The target, a minor tail protein: MIDEAVLNAMCTTMVGYFDEVSLHNGEPGAGGASEMPGIARQTPTWAPADNGESTSVVTFAAYFGVSTHIGFWHAGAFVGSRPFVANFETAADLVVALNPYVQERA

The starting design, a 90-residue minibinder: VRERRLSVEAVARLAGLRSEAELRAALRRVVGADVDLSEARVSAPVRDSRGAPYRVIVFRDARSGRRRLAVLQVDDDDRPLGLLPSQTLD

Co-folded model of the target and the binder:
């Protein structure tokens, strides 16, 4: 059993690599390909780590389109992505909640 | 030390609702899935890049057990304005 203070320190370090968030309309791969043109990346503010997890909310203003993935960046370099589907047929603010966490491996 | 887990009634109150039943119905409507509130919790207030304040409600899909998130919009005094349609990871 790993102490919560250690899990929180690991979570804090991990979210420190998530400086920017992007939307993609195709497979990003290892390099962050298929970033949707005209959609500015967002800079998350991460809540203090608690119980090994952190939280942020980002808003893509006046979003219109079909995304398939959300991407993460650190210092301009692509870090990774997750599947994320958002299909807006009329422009509206897209509010995205993020909840990264660290847990013991079994 | 902050409360990391709130009673379902406290979560409902933070969302501007009167009961667990109302909270369950509201969350089901927002996320399109049956909900399990047994381990539900509410994040500390967070702000987006424009400074707008939110809280995130974390709960589980009742059928799959997967983590689900809902966004609660709040005002600057942490008063609930409403749940937003959720378009969230995990």
């Amino acid at each position: 059993m790993i102490d919560e203070a250690v899990l929180n320190a690991m979570c804090t370090t991990m979210v420190g690599y998530f400086d920017e968030v992007s939307l993609h309309n195709g497979e990003p791969g290892a390099g962050g390909a298929s970033e949707m043109p005209g959609i500015a990346r967002q800079t998350p503010t991460w809540a203090p780590a608690d119980n090994g997890e952190s939280t942020s909310v980002v808003t893509f203003a006046a979003y219109f389109g079909v995304s398939t993935h959300i991407g993460f960046w650190h210092a301009g370099a692509f870090v990774g992505s997750r599947p994320f589907v958002a299909n807006f047929e009329t422009a509206a603010d897209l509010v995205v909640a993020l909840n990264p966490y660290v847990q013991e491996r079994a | 030390v902050r409360e990391r887990r709130l009673s379902v009634e406290a979560v409902a109150r933070l969302a501007g609702l009167r009961s667990e039943a109302e909270l369950r119905a509201a969350l089901r409507r927002v996320v399109g899935a049956d909900v399990d509130l047994s381990e539900a919790r509410v994040s500390a207030p967070v702000r987006d890049s424009r400074g707008a304040p939110y809280r995130v409600i974390v709960f589980r899909d009742a059928r799959s057990g997967r983590r689900r998130l809902a966004v609660l919009q709040v005002d600057d005094d942490d008063r609930p304005l409403g749940l937003l349609p959720s378009q969230t990871l995990d």

The site lay mainly along two target strands, one carrying Thr55 to Thr59 and the other Leu94 to Leu98. It offered small side chains to pack against, a hydrophobic patch around Phe84 and Phe88, and acidic loop residues at Asp50 and Glu53. All structures and binding effects were computed by a model rather than measured.

The first trial made V46R/L84P/Q87Y/L89N in the binder. Val46 had rested on target Val57 and Leu84 on target Val95, while Gln87 and Leu89 shared the patch around target Phe84. Here the mutations lowered predicted binding. The model could not place the variant reliably. Putting a polar asparagine in a hydrophobic patch may have hurt, but no mutation could be singled out.

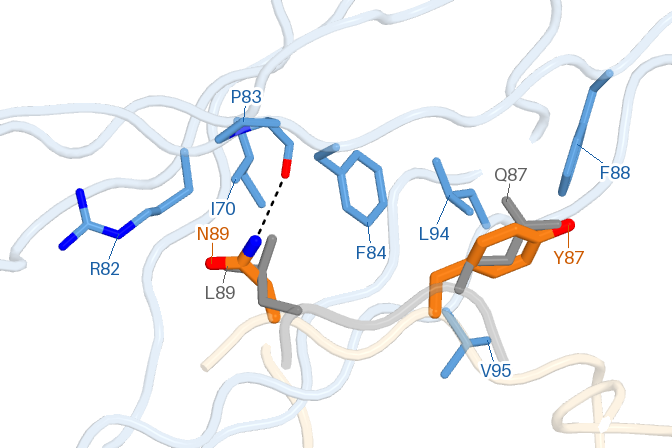
Q87Y/L89N near target Phe84, Phe88 and Leu94, with old side chains in gray, new ones in orange and target residues in blue. Only one of the repeated predictions is pictured each time, with dashes for its possible hydrogen bonds; the text counts only contacts that most of the models share.

Trial 2, R41Q/L69F, replaced an arginine that formed a salt bridge with target Glu53 and a leucine lying against target Ala97 and Asn99. From what the model said, the pair likely diminished binding greatly. No dependable pose emerged, and either the lost charge or the bulkier ring could have contributed.

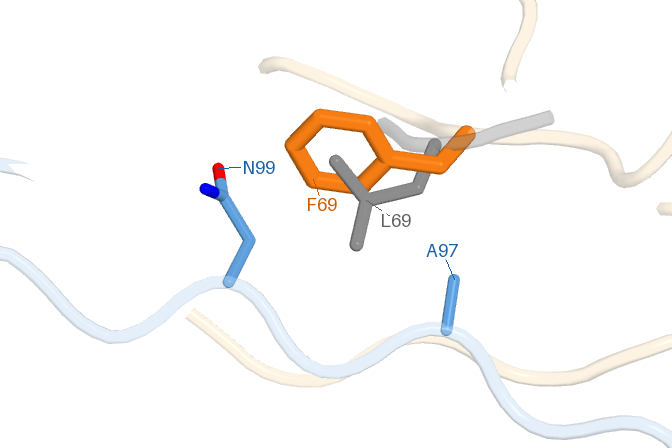
L69F beside target Ala97 and Asn99.

Trial 3 was D48T/Q87Y. Binder Asp48 had touched target Val58 and hydrogen-bonded to Thr59, and binder Gln87 had met target Phe84, Phe88 and Leu94. With these mutations made, the binder was expected to bind much worse. Its position was uncertain, although losing the aspartate's hydrogen bond was a plausible cost.

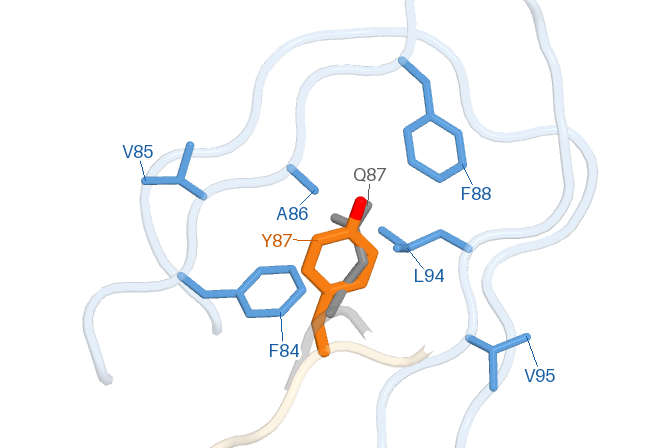
Q87Y among target Phe84, Phe88, Leu94 and Val95.

Trial 4, R41S/R50D, changed the arginines that paired with target Glu53 and Asp93, respectively. Scoring it suggested far poorer binding to the target. There was no trustworthy structure to inspect, but removing positive charges and adding a negative one probably suited these acidic partners badly.

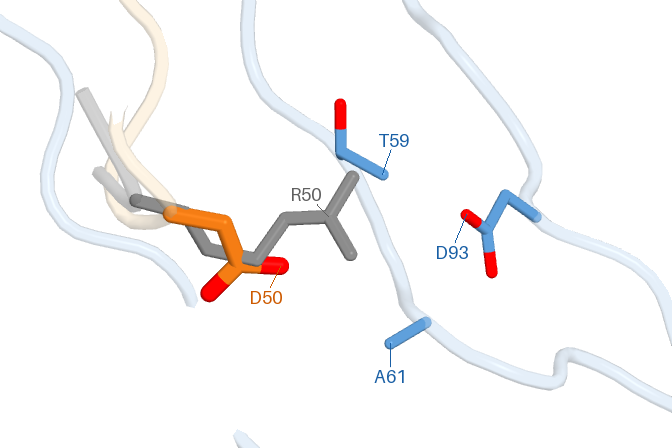
R50D with target Thr59, Ala61 and Asp93.

Trial 5, V1G/Q73R, altered the binder's first residue and a position on its third strand, neither in steady contact with the target. Judged against the running best, still the starting design, it conferred improved predicted binding and was carried forward. The new residues made no steady contact either, so the contacts did not explain the gain.

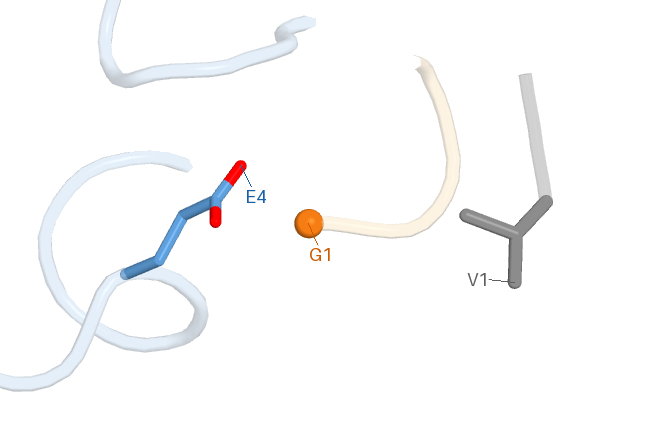
V1G and target Glu4, with the old binder laid onto the new pose.

Trial 6 introduced S49F/L69D. Binder Ser49 had hydrogen-bonded to target Gln42, and binder Leu69 had covered target Ala97 and Asn99. Here the pair sharply lowered predicted binding. The model found no convincing arrangement. A phenylalanine side chain cannot replace serine's hydrogen bond, and burying an aspartate is costly, so both were suspects.

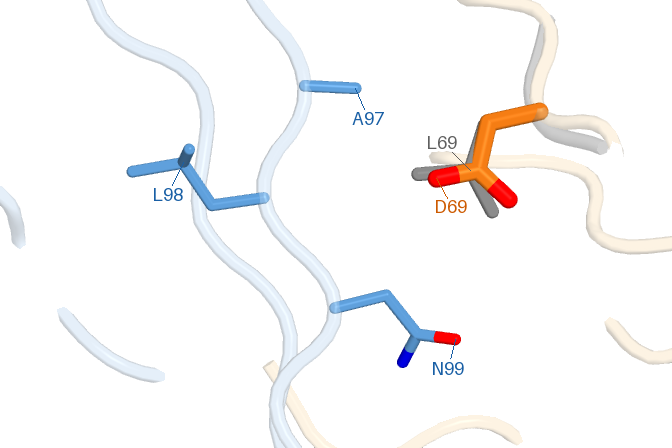
L69D near target Ala97, Leu98 and Asn99, with the variant laid onto the earlier design's pose.

Trial 7 was D48T/V56L. Binder Asp48 had lain along target Val57 to Thr59, hydrogen-bonding to the threonine, and binder Val56 had touched target Thr55 and Ala97. According to the model, the mutations likely weakened binding a great deal. The pose was unresolved. D48T had now appeared in two large losses, which cast suspicion on it without isolating it.

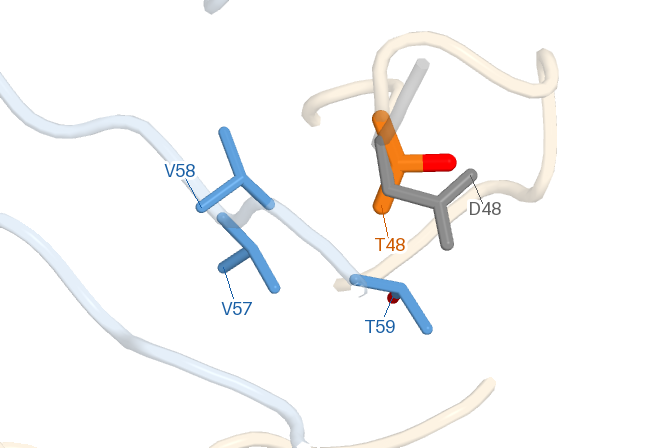
D48T alongside target Val57, Val58 and Thr59.

Trial 8 combined V46R/Q87Y. In the running best, Val46 touched target Val57 and Gln87 touched target Phe84. With both mutations made, the binder was predicted to bind better, and it became the running best. Arg46 packed against target Ala47 and hydrogen-bonded to the backbone of target Trp46. Tyr87 settled among target Phe84, Phe88 and Leu94, while its backbone paired with target Val95 and Ala97.

Binder Ser49 also gained a backbone hydrogen bond to target Val57, although the salt bridges from binder Arg41 and Arg50 disappeared. Aromatic packing and strand-like pairing probably outweighed those losses. Both mutations had been present in the first trial, which pointed to L84P or L89N as the trouble there.

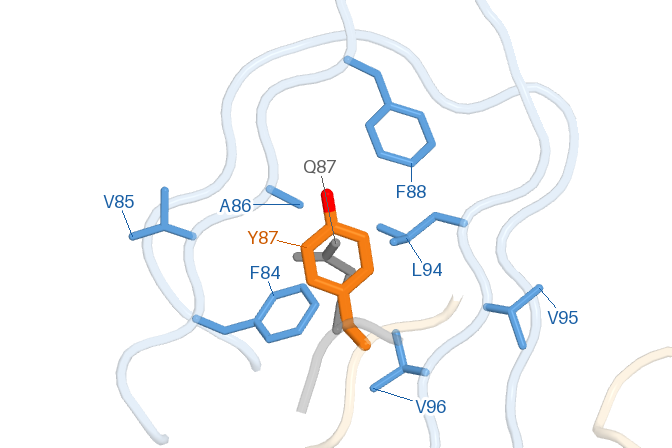
Q87Y with target Phe84, Phe88, Leu94 and Val95.

Trial 9 made S49Q/L69N/Y87M/T88V. Binder Ser49 had hydrogen-bonded with target Gln42, Val57 and Thr59, and Leu69 had touched target Asn99. Tyr87 had occupied the aromatic patch, while Thr88 grazed target Ala97. Scoring the set suggested much poorer binding. The binder shifted: Met87 paired with the backbone of target Ala97 and Asn99, and Gln49 kept only its contact with target Val58. Asn69 bonded to target Glu53 and Asn99, and Val88 met target Tyr101, but these gains apparently could not repay the disrupted pairing.

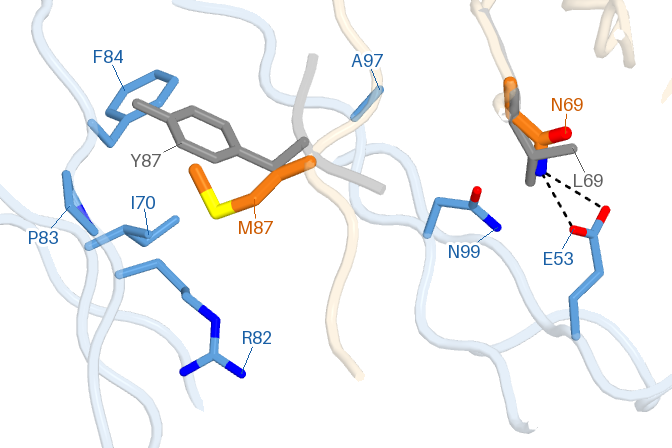
Y87M/L69N near target Glu53, Phe84, Ala97 and Asn99, with the old binder laid onto the new pose.

Trial 10 was A44P/V58R/P85K/S86T. Binder Ala44 and Val58 had no lasting target contact, whereas Pro85 brushed target Val95 and Ser86 rested on it. Compared with the running best, the set conferred improved modelled binding, and all four were kept. Arg58 formed a salt bridge with target Glu53 and hydrogen bonds to target Thr55 and Asn99. Thr86 stayed on target Val95, and Pro44 and Lys85 made no steady contact. The arginine's long reach to an acidic residue was the likeliest explanation, though it was not tested alone.

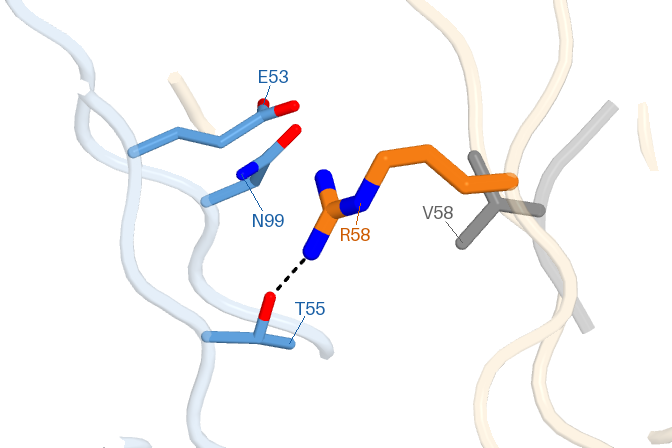
V58R with target Glu53, Thr55 and Asn99.

Trial 11, S49E/T88E, replaced the serine bonded to target Gln42, Val57 and Thr59 and the threonine that skimmed target Ala97. Here the mutations lowered computed binding. Glu49 retained contact with target Val58 and Thr59 but lost Gln42 and Val57, and Glu88 made only glancing contacts. Hydrogen bonds from binder Asp48 and Leu89 also vanished, suggesting that the longer, charged side chains unsettled their neighbours.

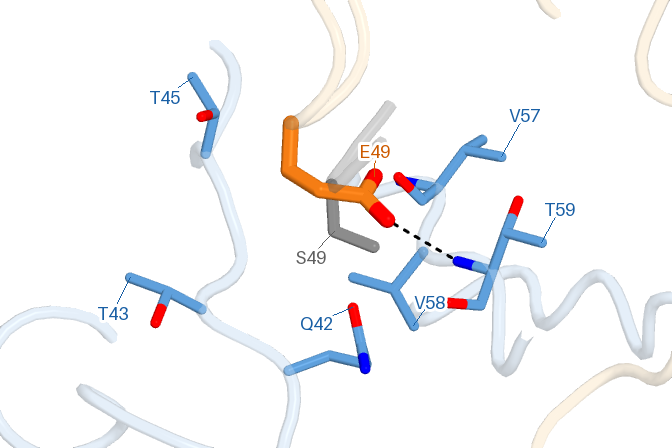
S49E beside target Gln42, Val57, Val58 and Thr59.

Trial 12, S49D/V71R, changed the same serine and a binder valine in light contact with target Val57 and Ala97. From what the model said, the pair likely diminished binding severely. No reliable complex was obtained. Both mutations may have put charge where there was little room or water to accommodate it.

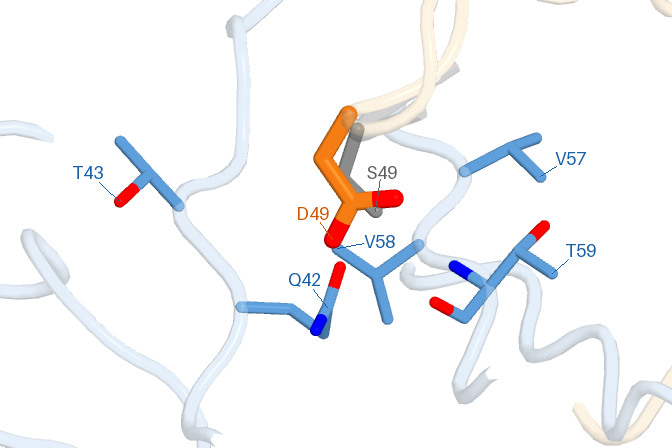
S49D near target Gln42, Val57 and Thr59, with the variant laid onto the earlier design's pose.

Trial 13 introduced R50D/V56R. Binder Arg50 had been leaning on target Thr59, and binder Val56 on target Thr55. Once these were made, the binder was expected to bind far worse. Its placement was uncertain. Arginine may have crowded the valine's space, and R50D again accompanied a large loss, perhaps through repulsion from target Asp93.

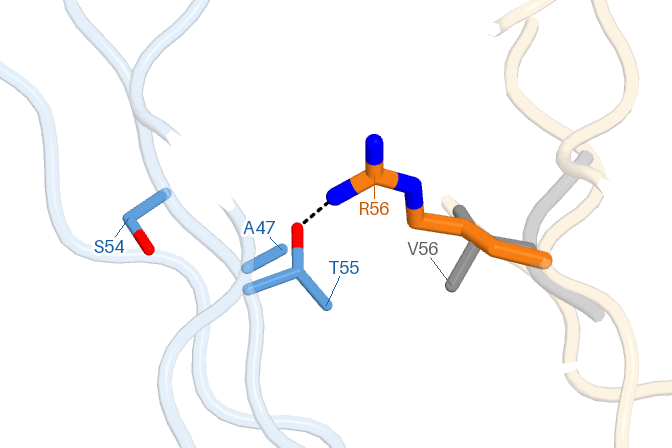
V56R with target Ala47, Ser54 and Thr55.

Trial 14 was T88M/D90F. Binder Thr88 had scarcely reached target Ala97, while the terminal Asp90 lay against target Asn99 and Tyr101. Scoring the pair suggested essentially unchanged binding, so the running best stood. Met88 packed against target Ala97, but Phe90 only brushed target Arg82. A small gain and a small loss may have cancelled.

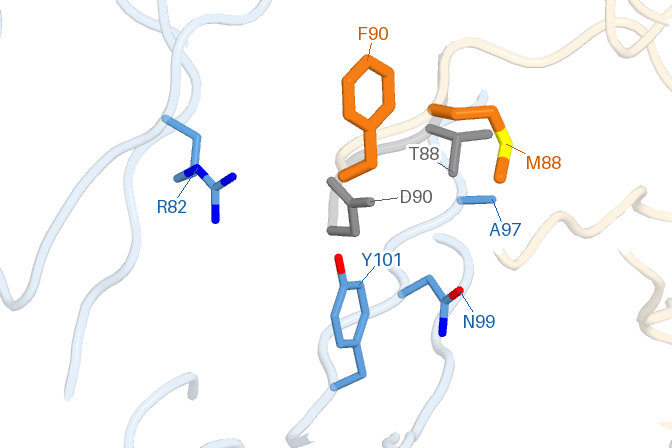
D90F/T88M near target Arg82, Ala97, Asn99 and Tyr101.

Trial 15, D48V/Y87N, exchanged the aspartate bonded to target Thr59 and the tyrosine lying on target Phe84, Ala86, Phe88 and Leu94. Judged against the running best, it conferred greatly diminished predicted binding. The model could not settle on a pose, plausibly because a polar anchor and an aromatic one had been removed together.

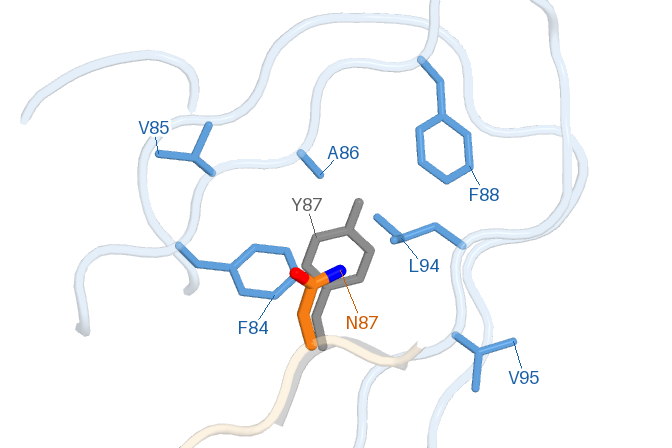
Y87N among target Phe84, Ala86, Phe88 and Leu94.

Trial 16 made S49A/L69F. Binder Ser49 had held its hydrogen bonds to target Gln42, Val57 and Thr59, and binder Leu69 had touched target Asn99. Here the pair lowered predicted binding by a wide margin. Phe69 spread over target Ala97 to Asn99, but Ala49 hardly reached the target. Binder Asp48 lost its bond to target Thr59, and Tyr87 lost target Phe88. The missing hydroxyl, the larger ring or both probably loosened the fit.

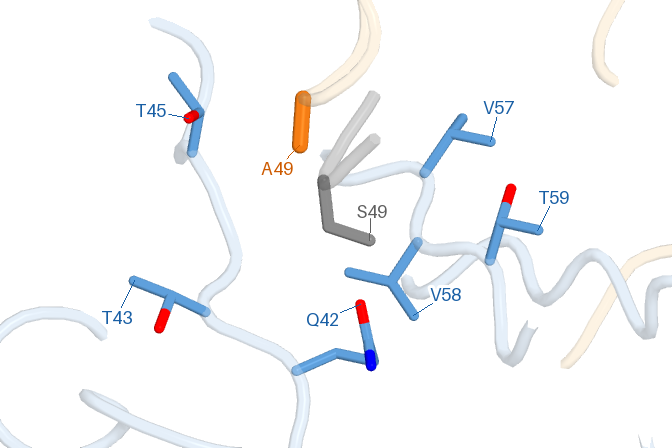
S49A beside target Gln42, Thr43, Val57 and Thr59.

Trial 17 was E3D/F59L. Binder Glu3 had sat close to the like-charged target Asp50, and binder Phe59 had no steady target contact. By the model's account, the pair likely enhanced binding, and it was kept. Asp3 only grazed target Asp50, and Leu59 remained off the interface. Binder Arg58 traded its bond to target Thr55 for a salt bridge with Asp50, while binder Arg67 gained target Tyr101 and Gln103. Shortening the acid may have eased repulsion and let Arg58 approach, although an indirect effect of F59L remained possible.

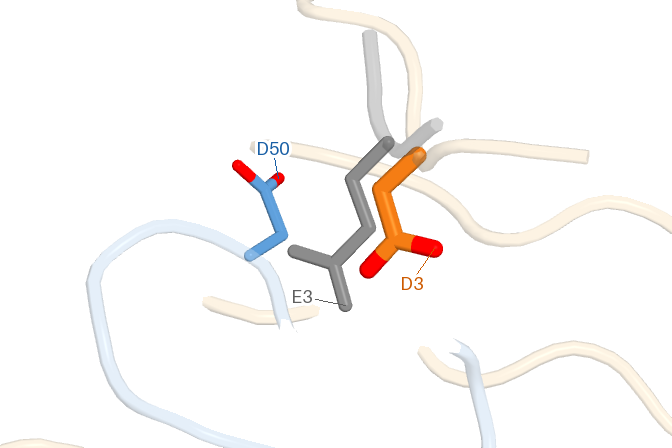
E3D next to target Asp50.

The best design overall carried V1G/E3D/A44P/V46R/V58R/F59L/Q73R/P85K/S86T/Q87Y. It was predicted to bind far better than the start, with a confidently modelled interface.

Its sequence: GRDRRLSVEAVARLAGLRSEAELRAALRRVVGADVDLSEARVSPPRRDSRGAPYRVIRLRDARSGRRRLAVLRVDDDDRPLGLLKTYTLD

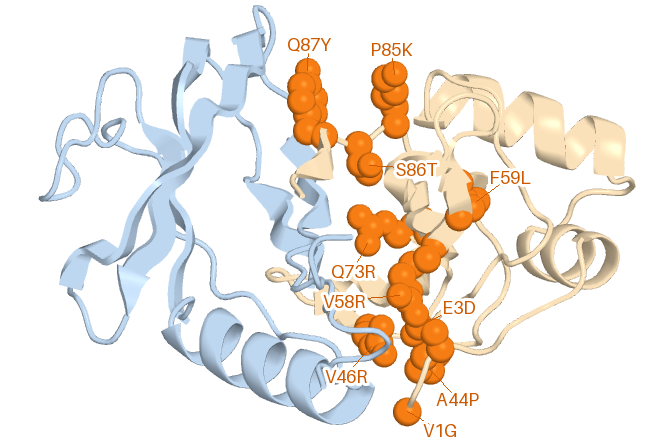
The whole final complex, with the target in pale blue, the binder in pale orange and side chains that differ from the start as orange spheres.

The predictions favored a binder that paired its backbone with both target strands: Ser49 with target Val57, and Tyr87 and Leu89 with target Val95, Ala97 and Asn99. They favored an aromatic ring at binder position 87 and a hydrophobic side chain at 89 to cover the patch around target Phe84. Short hydrogen-bonding residues, Asp48 and Ser49, suited target Thr59 and Gln42, while binder arginines at 58 and 67 complemented the acidic loop holding target Asp50 and Glu53.

The predictions disfavored designs that replaced binder Asp48, Ser49, Leu69 or Tyr87, enlarged Val56, or put an acid at position 50. Because those mutations always came with others, each warning was an inference. On the whole, the model preferred added packing and complementary charge where they left the backbone pairing intact.